Case Study: A Nanobody Against a TERF1-Interacting Nuclear Factor 2 N-Terminal Domain

The target is the TERF1-interacting nuclear factor 2 N-terminal domain-containing protein from Eupercaria.

Target sequence: MMEVQQDESRMTSAVDASVWPDVDPRPLGLEDPWRLRVAAARVFSIVKNRDVGRFERAVGFLEATHRLLPGLVASIKHMKITFGLKTLSQREMFLMRKNHLDFKTLAQALAMNKDKLEYYVANQMEEQYGERYAQKVEDRLLHYLQELEAALPGD

Starting nanobody, numbered sequentially along the chain: QVQLQESGGGLVQPGGSLRLSCSASGSTFSSYSMGWYRQALGKQRELVANIDSKGSTFYIDSVKGRFTISRDNAKNMVYLQMNSLKPEDTAVYFCNADDESTPIPTLRDEYWGQGTQVTVSS

Predicted starting complex, target first:
Amino acid sequence: MMEVQQDESRMTSAVDASVWPDVDPRPLGLEDPWRLRVAAARVFSIVKNRDVGRFERAVGFLEATHRLLPGLVASIKHMKITFGLKTLSQREMFLMRKNHLDFKTLAQALAMNKDKLEYYVANQMEEQYGERYAQKVEDRLLHYLQELEAALPGD
Amino acid sequence: QVQLQESGGGLVQPGGSLRLSCSASGSTFSSYSMGWYRQALGKQRELVANIDSKGSTFYIDSVKGRFTISRDNAKNMVYLQMNSLKPEDTAVYFCNADDESTPIPTLRDEYWGQGTQVTVSS
Repeated sequence: MMEVQQDESRMTSAVDASVWPDVDPRPLGLEDPWRLRVAAARVFSIVKNRDVGRFERAVGFLEATHRLLPGLVASIKHMKITFGLKTLSQREMFLMRKNHLDFKTLAQALAMNKDKLEYYVANQMEEQYGERYAQKVEDRLLHYLQELEAALPGD
Repeated sequence: QVQLQESGGGLVQPGGSLRLSCSASGSTFSSYSMGWYRQALGKQRELVANIDSKGSTFYIDSVKGRFTISRDNAKNMVYLQMNSLKPEDTAVYFCNADDESTPIPTLRDEYWGQGTQVTVSS
């Protein structure tokens, strides 16, 4: 782990183990399992800290490791982690798209009351894409990373 | 409200057979990927076998040829036939259901049973 220097705190937080250079042009491969383990730890830290701006990096890692080990987990589990991360990073857009066809029916039921509609949208977002959902995506990711660790050769 | 309940575990001698069953209630599971996982003492839970909603199966290498996963959608049941059991198959076996109708996760799209103990010992 790298301890974050105080005069560089604007680049990194007090969370020390998650800070690595973001740009490494070499593709991830099974010939360098240490790089895979470091990348896995970084990806888990991104998701655990809810650093949604960096979730694309976690998605890239999942795509890379799936290409290397396509049978690591059932295909649906890989897809749900990937889509879960994308949903969390873009949750307003996904909620609006999901509710597009339901909006007309709901507005009629609520008699077009703006306050009730705003409450419904806010409540739906927290219920479907809130912290409980984020924790579920994190748990799916942890299981994937445990399977990956089990599949990697020893050092 | 979906619940999974495993049964059929027990104590068996090496070379013996067991058939695990997983009963699903509260919903139909025809669109679900169904799987068996196991967790030996002191180890992480690992996939053993999976059968997707179209009936395609997968097995880890250590059980291939000895274990057979199957499903009966009319009865909402999933089975794991375990033949030629070895001491290293000793573990708690868990049933898993994961909804395949969409790749987008929801809060209520994955379920685990409580597990059934399989012990292979002479």

The structures here are computed models, and every verdict on binding comes from computed interface scores, not from laboratory measurement.

1. The first edit is Asp98→Trp, in CDR3 of the nanobody. In the starting design, Asp98 forms salt bridges with three basic residues of the target, Lys77, Lys80 and Arg140. Think of Asp98→Trp as a severe downgrade to predicted binding; the starting design remains the template. The model finds no trustworthy placement for the new side chain, so its contacts cannot be read. A likely reason is the loss of negative charge: tryptophan is large and neutral, and cannot pair with three cations.

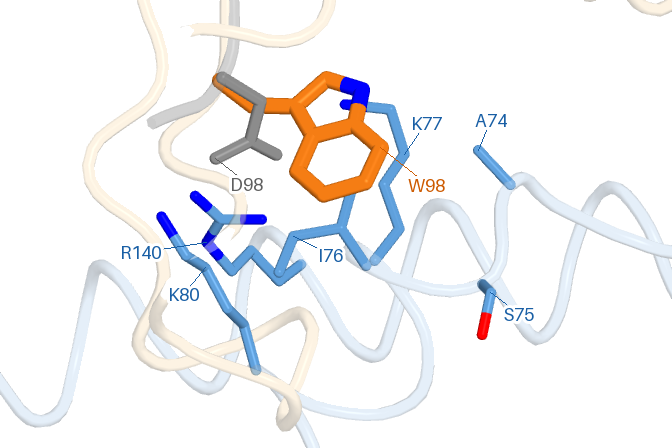
Close-up of Asp98→Trp laid onto the earlier design's pose, with the old side chain in gray, the new one in orange and target residues, including Lys77, Lys80 and Arg140, in blue. Each close-up shows one of several predicted models, with close polar atoms joined by dashes; some don't hold up in repeat predictions, and the text doesn't count them.

2. The next edit is Leu107→Pro, further along CDR3. Leu107 lies against Arg132 and Tyr133 of the target, and its backbone hydrogen-bonds to Lys136. With Leu107→Pro, the predicted affinity of the binder for the target falls, and the template is unchanged. Proline keeps only marginal contact with Arg132 and Lys136. Nearby, the binder's Thr106 loses its backbone hydrogen bond to Lys136 and Pro105 its contact with Gly84, although Glu110 gains a salt bridge with Lys136. Probably the smaller, more rigid side chain covers less of the target than leucine does.

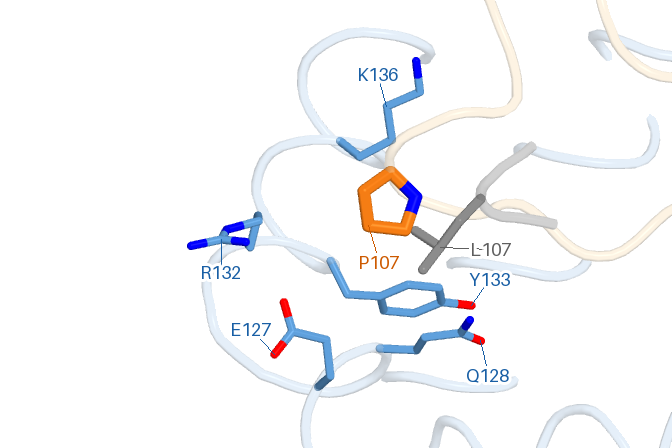
Close-up of Leu107→Pro, with target residues Gln128, Arg132, Tyr133 and Lys136.

3. This round moves to CDR2 with Phe58→Arg. Phe58 does little in the template, making only slight contact with the target's Gly71. If Phe58→Arg is made, the binder is expected to bind the target better, and the edited design becomes the template. Arginine's side chain hydrogen-bonds to the backbone of Gly71 and rests against Val73. The binder's framework residue Tyr37 gives up its contacts with Lys77 and His143 in exchange. The gain plausibly comes from a long, polar side chain finding a partner where phenylalanine had almost none.

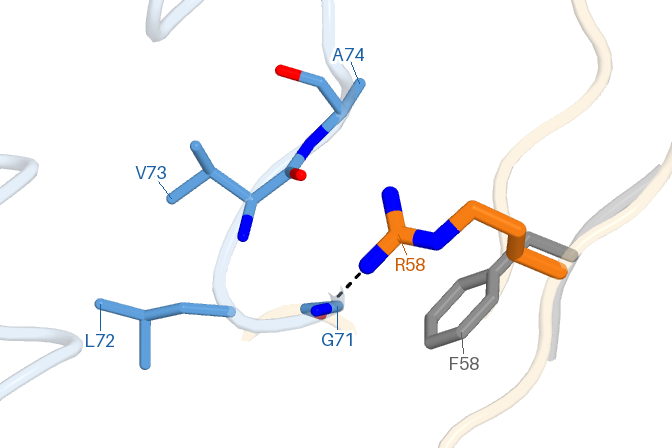
Close-up of Phe58→Arg, with target residues Gly71, Leu72, Val73 and Ala74.

4. Position 98 returns with a smaller replacement, Asp98→Val. The aspartate still bridges Lys77, Lys80 and Arg140 of the target. Think of Asp98→Val as a downgrade to predicted binding; the template stays as it was. Valine lies against Ile76 and Lys80, and the backbones of Thr102 and Ile104 in the binder each gain a hydrogen bond to Lys80. These additions do not appear to repay the loss of the salt bridges. Valine is far smaller than tryptophan, but it shares the same defect: it carries no negative charge.

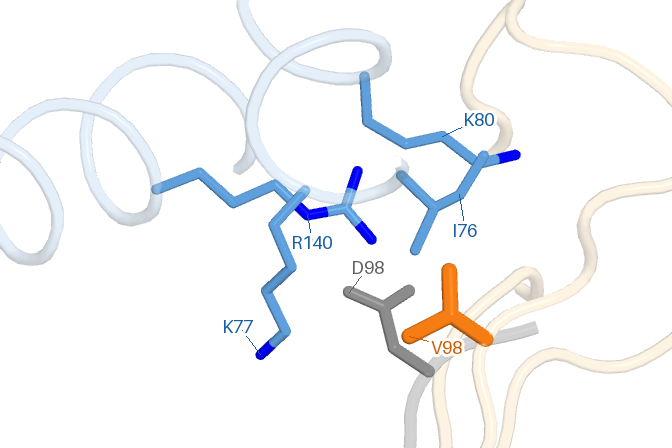
Close-up of Asp98→Val, with target residues Ile76, Lys77, Lys80 and Arg140.

5. The edit here is Pro103→Glu, in the middle of CDR3. Pro103 sits against two nonpolar target residues, Met79 and Phe83. With Pro103→Glu, the predicted affinity of the binder falls, and the edit is not carried forward. Glutamate touches the same two residues, so the list of contacts alone does not account for the result. The nature of the side chain may: a charged carboxylate is poorly suited to a nonpolar surface.

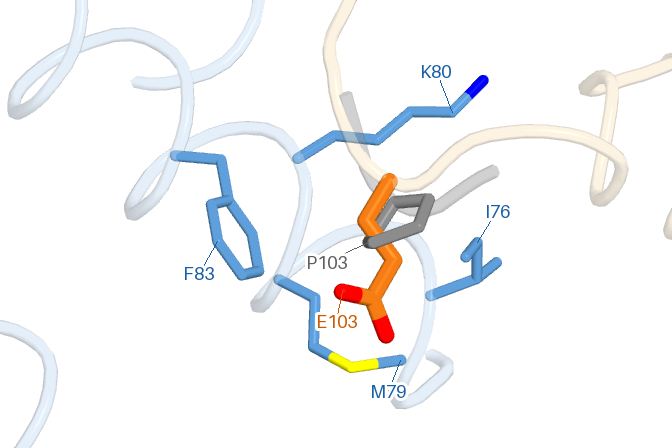
Close-up of Pro103→Glu, with target residues Ile76, Met79, Lys80 and Phe83.

6. Three neighboring CDR3 edits are made together: Ile104→Val/Pro105→Met/Arg108→Glu. In the template, Ile104 only grazes Lys80, Phe83 and Phe94 of the target, while Pro105 rests on Lys80, Phe83, Gly84 and Tyr133 and Arg108 barely reaches Lys136. If all three are made, the binder is expected to bind the target better, and the triple edit joins the template. Val104 now lies against Phe83. Met105 covers Lys80, Tyr133, Lys136 and Val137, and keeps the backbone hydrogen bond to Tyr133. Glu108 remains at the margin near Lys136. Some contacts disappear, among them the salt bridge between the binder's Glu110 and Lys77. Methionine's long, flexible, nonpolar side chain may help, but the round cannot divide the credit among the three.

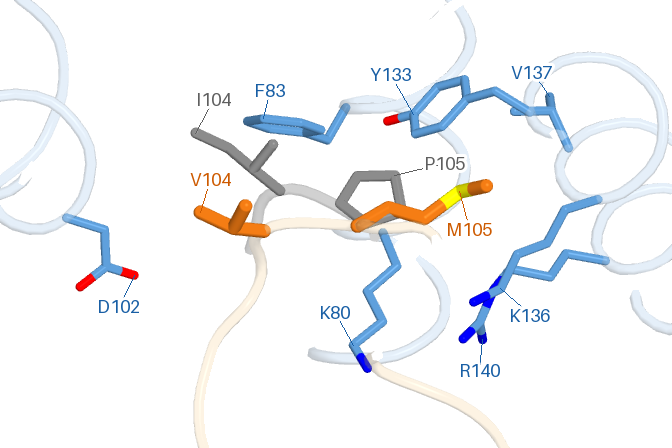
Close-up of Ile104→Val and Pro105→Met, with target residues including Lys80, Phe83, Tyr133, Lys136 and Val137.

7. The edit Asp109→Glu keeps the charge and lengthens the side chain by one carbon. Asp109, late in CDR3, forms salt bridges with the target's Lys80, Lys136 and Arg140. Think of Asp109→Glu as a severe downgrade to predicted binding; the template stands. Glutamate retains the salt bridge with Arg140, but only lies against Lys80 and no longer pairs with Lys136. Since the charge is the same, the extra length is the likely culprit: the site seems to suit the shorter acid.

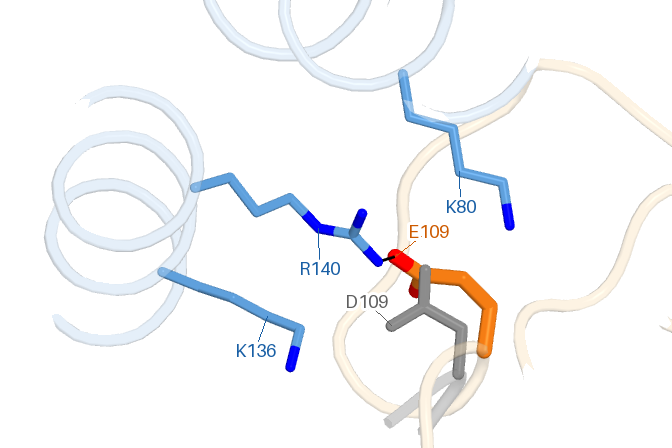
Close-up of Asp109→Glu, with target residues Lys80, Lys136 and Arg140.

8. The edit Leu107→Tyr puts a larger side chain with a hydroxyl group at position 107. In the current template, Leu107 nestles against Gln128, Arg132 and Tyr133 of the target. With Leu107→Tyr, the predicted affinity of the binder falls steeply, and leucine is kept. On paper the tyrosine looks well connected: it touches the same three residues and its side chain hydrogen-bonds to the backbone of Glu127, Gln128 and Tyr133. Glu110 also gains a salt bridge with Lys136, while Thr106 loses its backbone hydrogen bond to that lysine. The contacts do not explain so large a drop, though the greater bulk may disturb the loop.

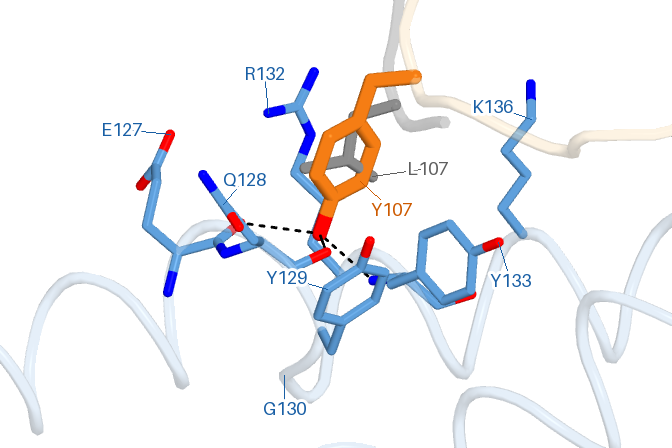
Close-up of Leu107→Tyr, with target residues including Glu127, Gln128, Arg132, Tyr133 and Lys136.

9. This round tries an aromatic side chain at position 105, Met105→Phe. Met105 spreads over Lys80, Tyr133, Lys136 and Val137 of the target, with its backbone hydrogen-bonded to Tyr133. If Met105→Phe is made, the binder is expected to bind the target much worse, so methionine stays in the template. The modelled placement of the phenylalanine is too uncertain to interpret. Both side chains are nonpolar, so shape is the more likely issue: a rigid ring cannot adapt as a flexible methionine can.

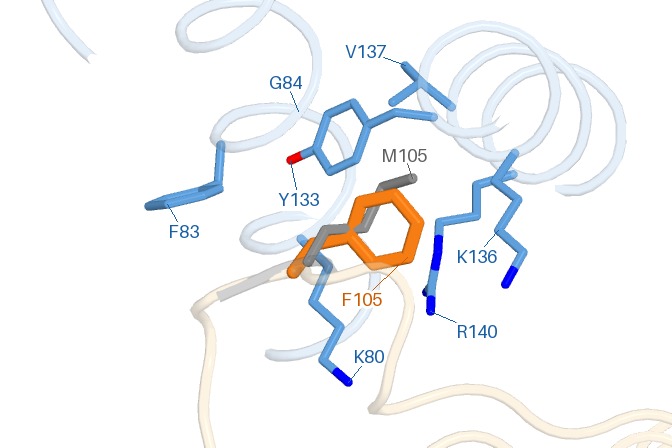
Close-up of Met105→Phe, with target residues including Lys80, Phe83, Tyr133, Lys136 and Val137.

10. Three CDR3 positions change at once in Asp98→Tyr/Pro103→Glu/Leu107→Asp. Asp98 bridges Lys77, Lys80 and Arg140 of the target, Pro103 now sits on Ile76 and Met79, and Leu107 covers Gln128, Arg132 and Tyr133. Think of this triple edit as a severe downgrade to predicted binding; none of it is carried forward. No dependable arrangement emerges for any of the three new residues. The set removes the acid at 98 and puts acids where nonpolar side chains had been, a plausible reason for the failure, but the share of each edit is unknown.

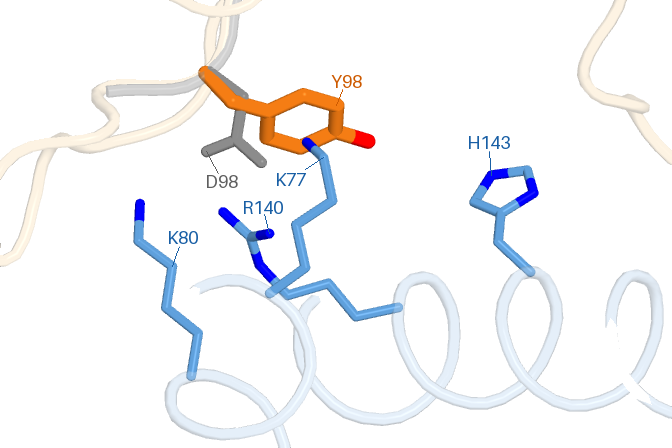
Close-up of Asp98→Tyr laid onto the earlier design's pose, with target residues Lys77, Lys80, Arg140 and His143.

11. Another CDR3 triple follows: Pro103→Glu/Val104→Thr/Asp109→Tyr. Pro103 touches the target's Ile76 and Met79, Val104 lies on Phe83, and Asp109 holds salt bridges with Lys80, Lys136 and Arg140. With these edits, the predicted affinity of the binder falls sharply, and the template is retained. The model gives no reliable position for the replacements. Tyrosine at 109 carries no charge to balance the basic cluster, which may contribute, although the three effects cannot be separated.

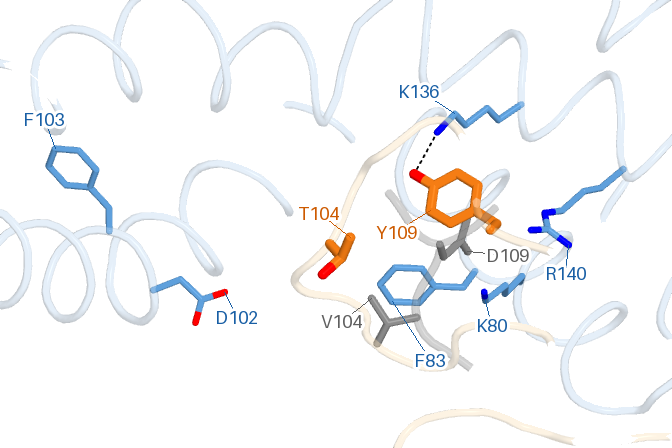
Close-up of Val104→Thr and Asp109→Tyr, with target residues including Lys80, Phe83, Lys136 and Arg140.

12. This combination spans two loops: Arg58→Tyr/Met105→Ile/Thr106→Ser. In the current template Arg58 forms a salt bridge with the target's Glu147, Met105 covers Lys80, Tyr133, Lys136 and Val137, and the backbone of Thr106 hydrogen-bonds to Lys136. If the three edits are made, the binder is expected to bind the target worse, and the template does not change. The whole binder shifts on the target. Tyr58 rests on Gly71, Ile105 touches Lys80, Lys136, Val137 and Arg140 but leaves Tyr133, and Ser106 hardly meets Lys136. Leu107 also loses Arg132 and Tyr133, while Asn96 gains a hydrogen bond to Lys77. The lost salt bridge at 58 may matter, but no single edit can be blamed.

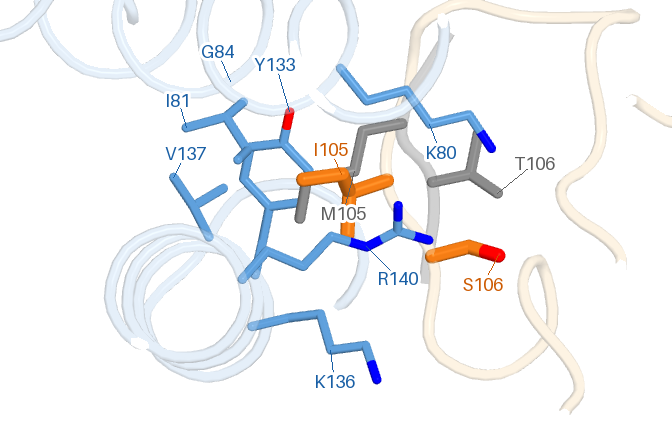
Close-up of Met105→Ile and Thr106→Ser, with target residues including Lys80, Tyr133, Lys136, Val137 and Arg140.

13. A single CDR2 edit comes next, Asn50→Leu. Asn50 lies at the edge of the interface, only just within reach of the target's Lys77. Think of Asn50→Leu as an upgrade to predicted binding; leucine enters the template. Its contact with Lys77 is as slight as before, so the modelled contacts do not explain the gain. The change from a polar to a nonpolar side chain may favor the packing around this position, but that remains a guess.

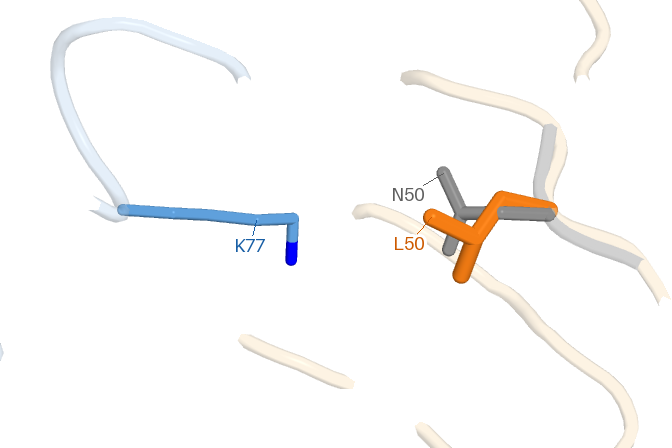
Close-up of Asn50→Leu, with target residue Lys77.

14. The edit Glu108→Ile returns to the rim of CDR3. Glu108 has only marginal contact with the target's Lys136. With Glu108→Ile, the predicted affinity of the binder falls, and glutamate is kept. Isoleucine is equally marginal, while the neighboring Glu110 loses its contact with Lys136. A modest inference is that a negative charge near this lysine is useful even without a close contact, and isoleucine cannot supply one.

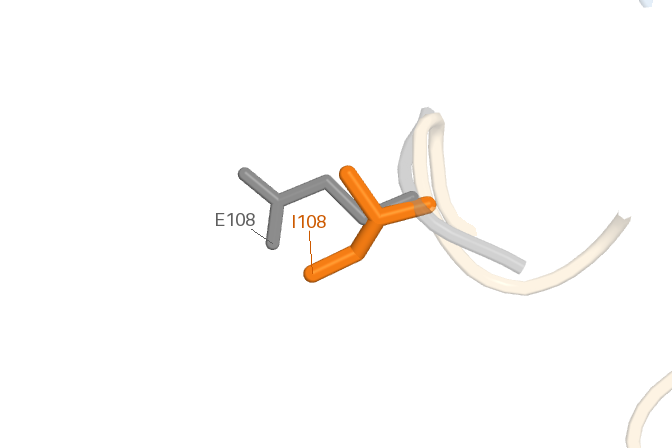
Close-up of Glu108→Ile, with no target residue close enough to be drawn.

15. Three loops are edited together in Ser33→Arg/Leu50→Ile/Ser101→Asp, in CDR1, CDR2 and CDR3 respectively. All three original residues are peripheral: Ser33 and Leu50 come just within range of the target's Lys77, and Ser101 does the same with Ile76. If these edits are made, the binder is expected to bind the target much worse, and the template is kept. None of the new side chains can be placed with confidence. Arginine at 33 would bring positive charge toward a lysine, which could be harmful, but the round does not isolate it.

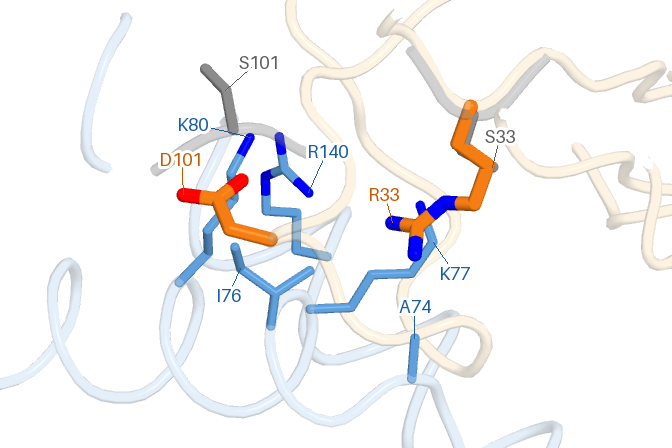
Close-up of Ser33→Arg and Ser101→Asp laid onto the earlier design's pose, with target residues including Ile76, Lys77, Lys80 and Arg140.

16. This round combines Arg58→Gly/Leu107→Ile/Glu108→Pro. Arg58 forms a salt bridge with the target's Glu147, Leu107 packs against Gln128, Arg132 and Tyr133, and Glu108 lies near Lys136. Think of the combination as a severe downgrade to predicted binding; the template survives intact. The model offers no credible pose for the three replacements. Two charged side chains are gone, which may weaken the fit to charged partners, yet the individual contributions stay hidden.

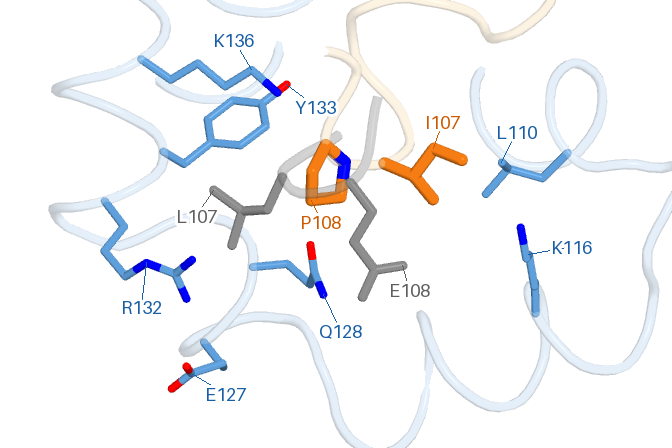
Close-up of Leu107→Ile and Glu108→Pro laid onto the earlier design's pose, with target residues including Gln128, Arg132, Tyr133 and Lys136.

The best design overall is therefore the template that includes Asn50→Leu, together with Phe58→Arg and Ile104→Val/Pro105→Met/Arg108→Glu. It is predicted to bind far better than the starting nanobody, with moderate confidence in the modelled interface.

Final nanobody sequence: QVQLQESGGGLVQPGGSLRLSCSASGSTFSSYSMGWYRQALGKQRELVALIDSKGSTRYIDSVKGRFTISRDNAKNMVYLQMNSLKPEDTAVYFCNADDESTPVMTLEDEYWGQGTQVTVSS

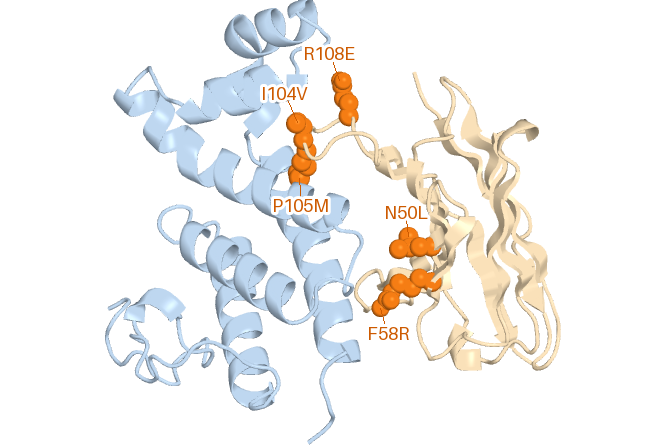
The whole final complex, with the target in pale blue, the binder in pale orange and the side chains that differ from the start as orange spheres.

What this target wants from a binder, so far as the predictions show, is a CDR3 that matches acids to its basic helical surface and nonpolar side chains to the patches beside it. Positions 98 and 109 carry the charge, facing Lys77, Lys80, Lys136 and Arg140. The predictions favor aspartate at both. Neutral replacements at 98 fare worse, and at 109 even glutamate is heavily penalized, so both charge and length deserve care.

Between these acids, the predictions favor compact or flexible nonpolar side chains. Proline at 103 suits the surface around Ile76 and Met79 better than glutamate. Methionine at 105 is preferred to phenylalanine, and leucine at 107 to proline or tyrosine; extra hydrogen bonds do not rescue the tyrosine. Valine at 104 belongs to a successful combination, but its own contribution is untested.

At the edges, arginine at 58 is favored over phenylalanine and can pair with Glu147. Leucine at 50 is favored over asparagine for reasons the contacts do not reveal, and glutamate at 108 over isoleucine, near Lys136. The evidence against other choices at 58, and against the edits at 33, 101 and 106, comes only from combinations and remains tentative. The predictions advise against removing acids from the basic cluster, placing charge on the nonpolar patch, or adding bulk where the loop already fits closely.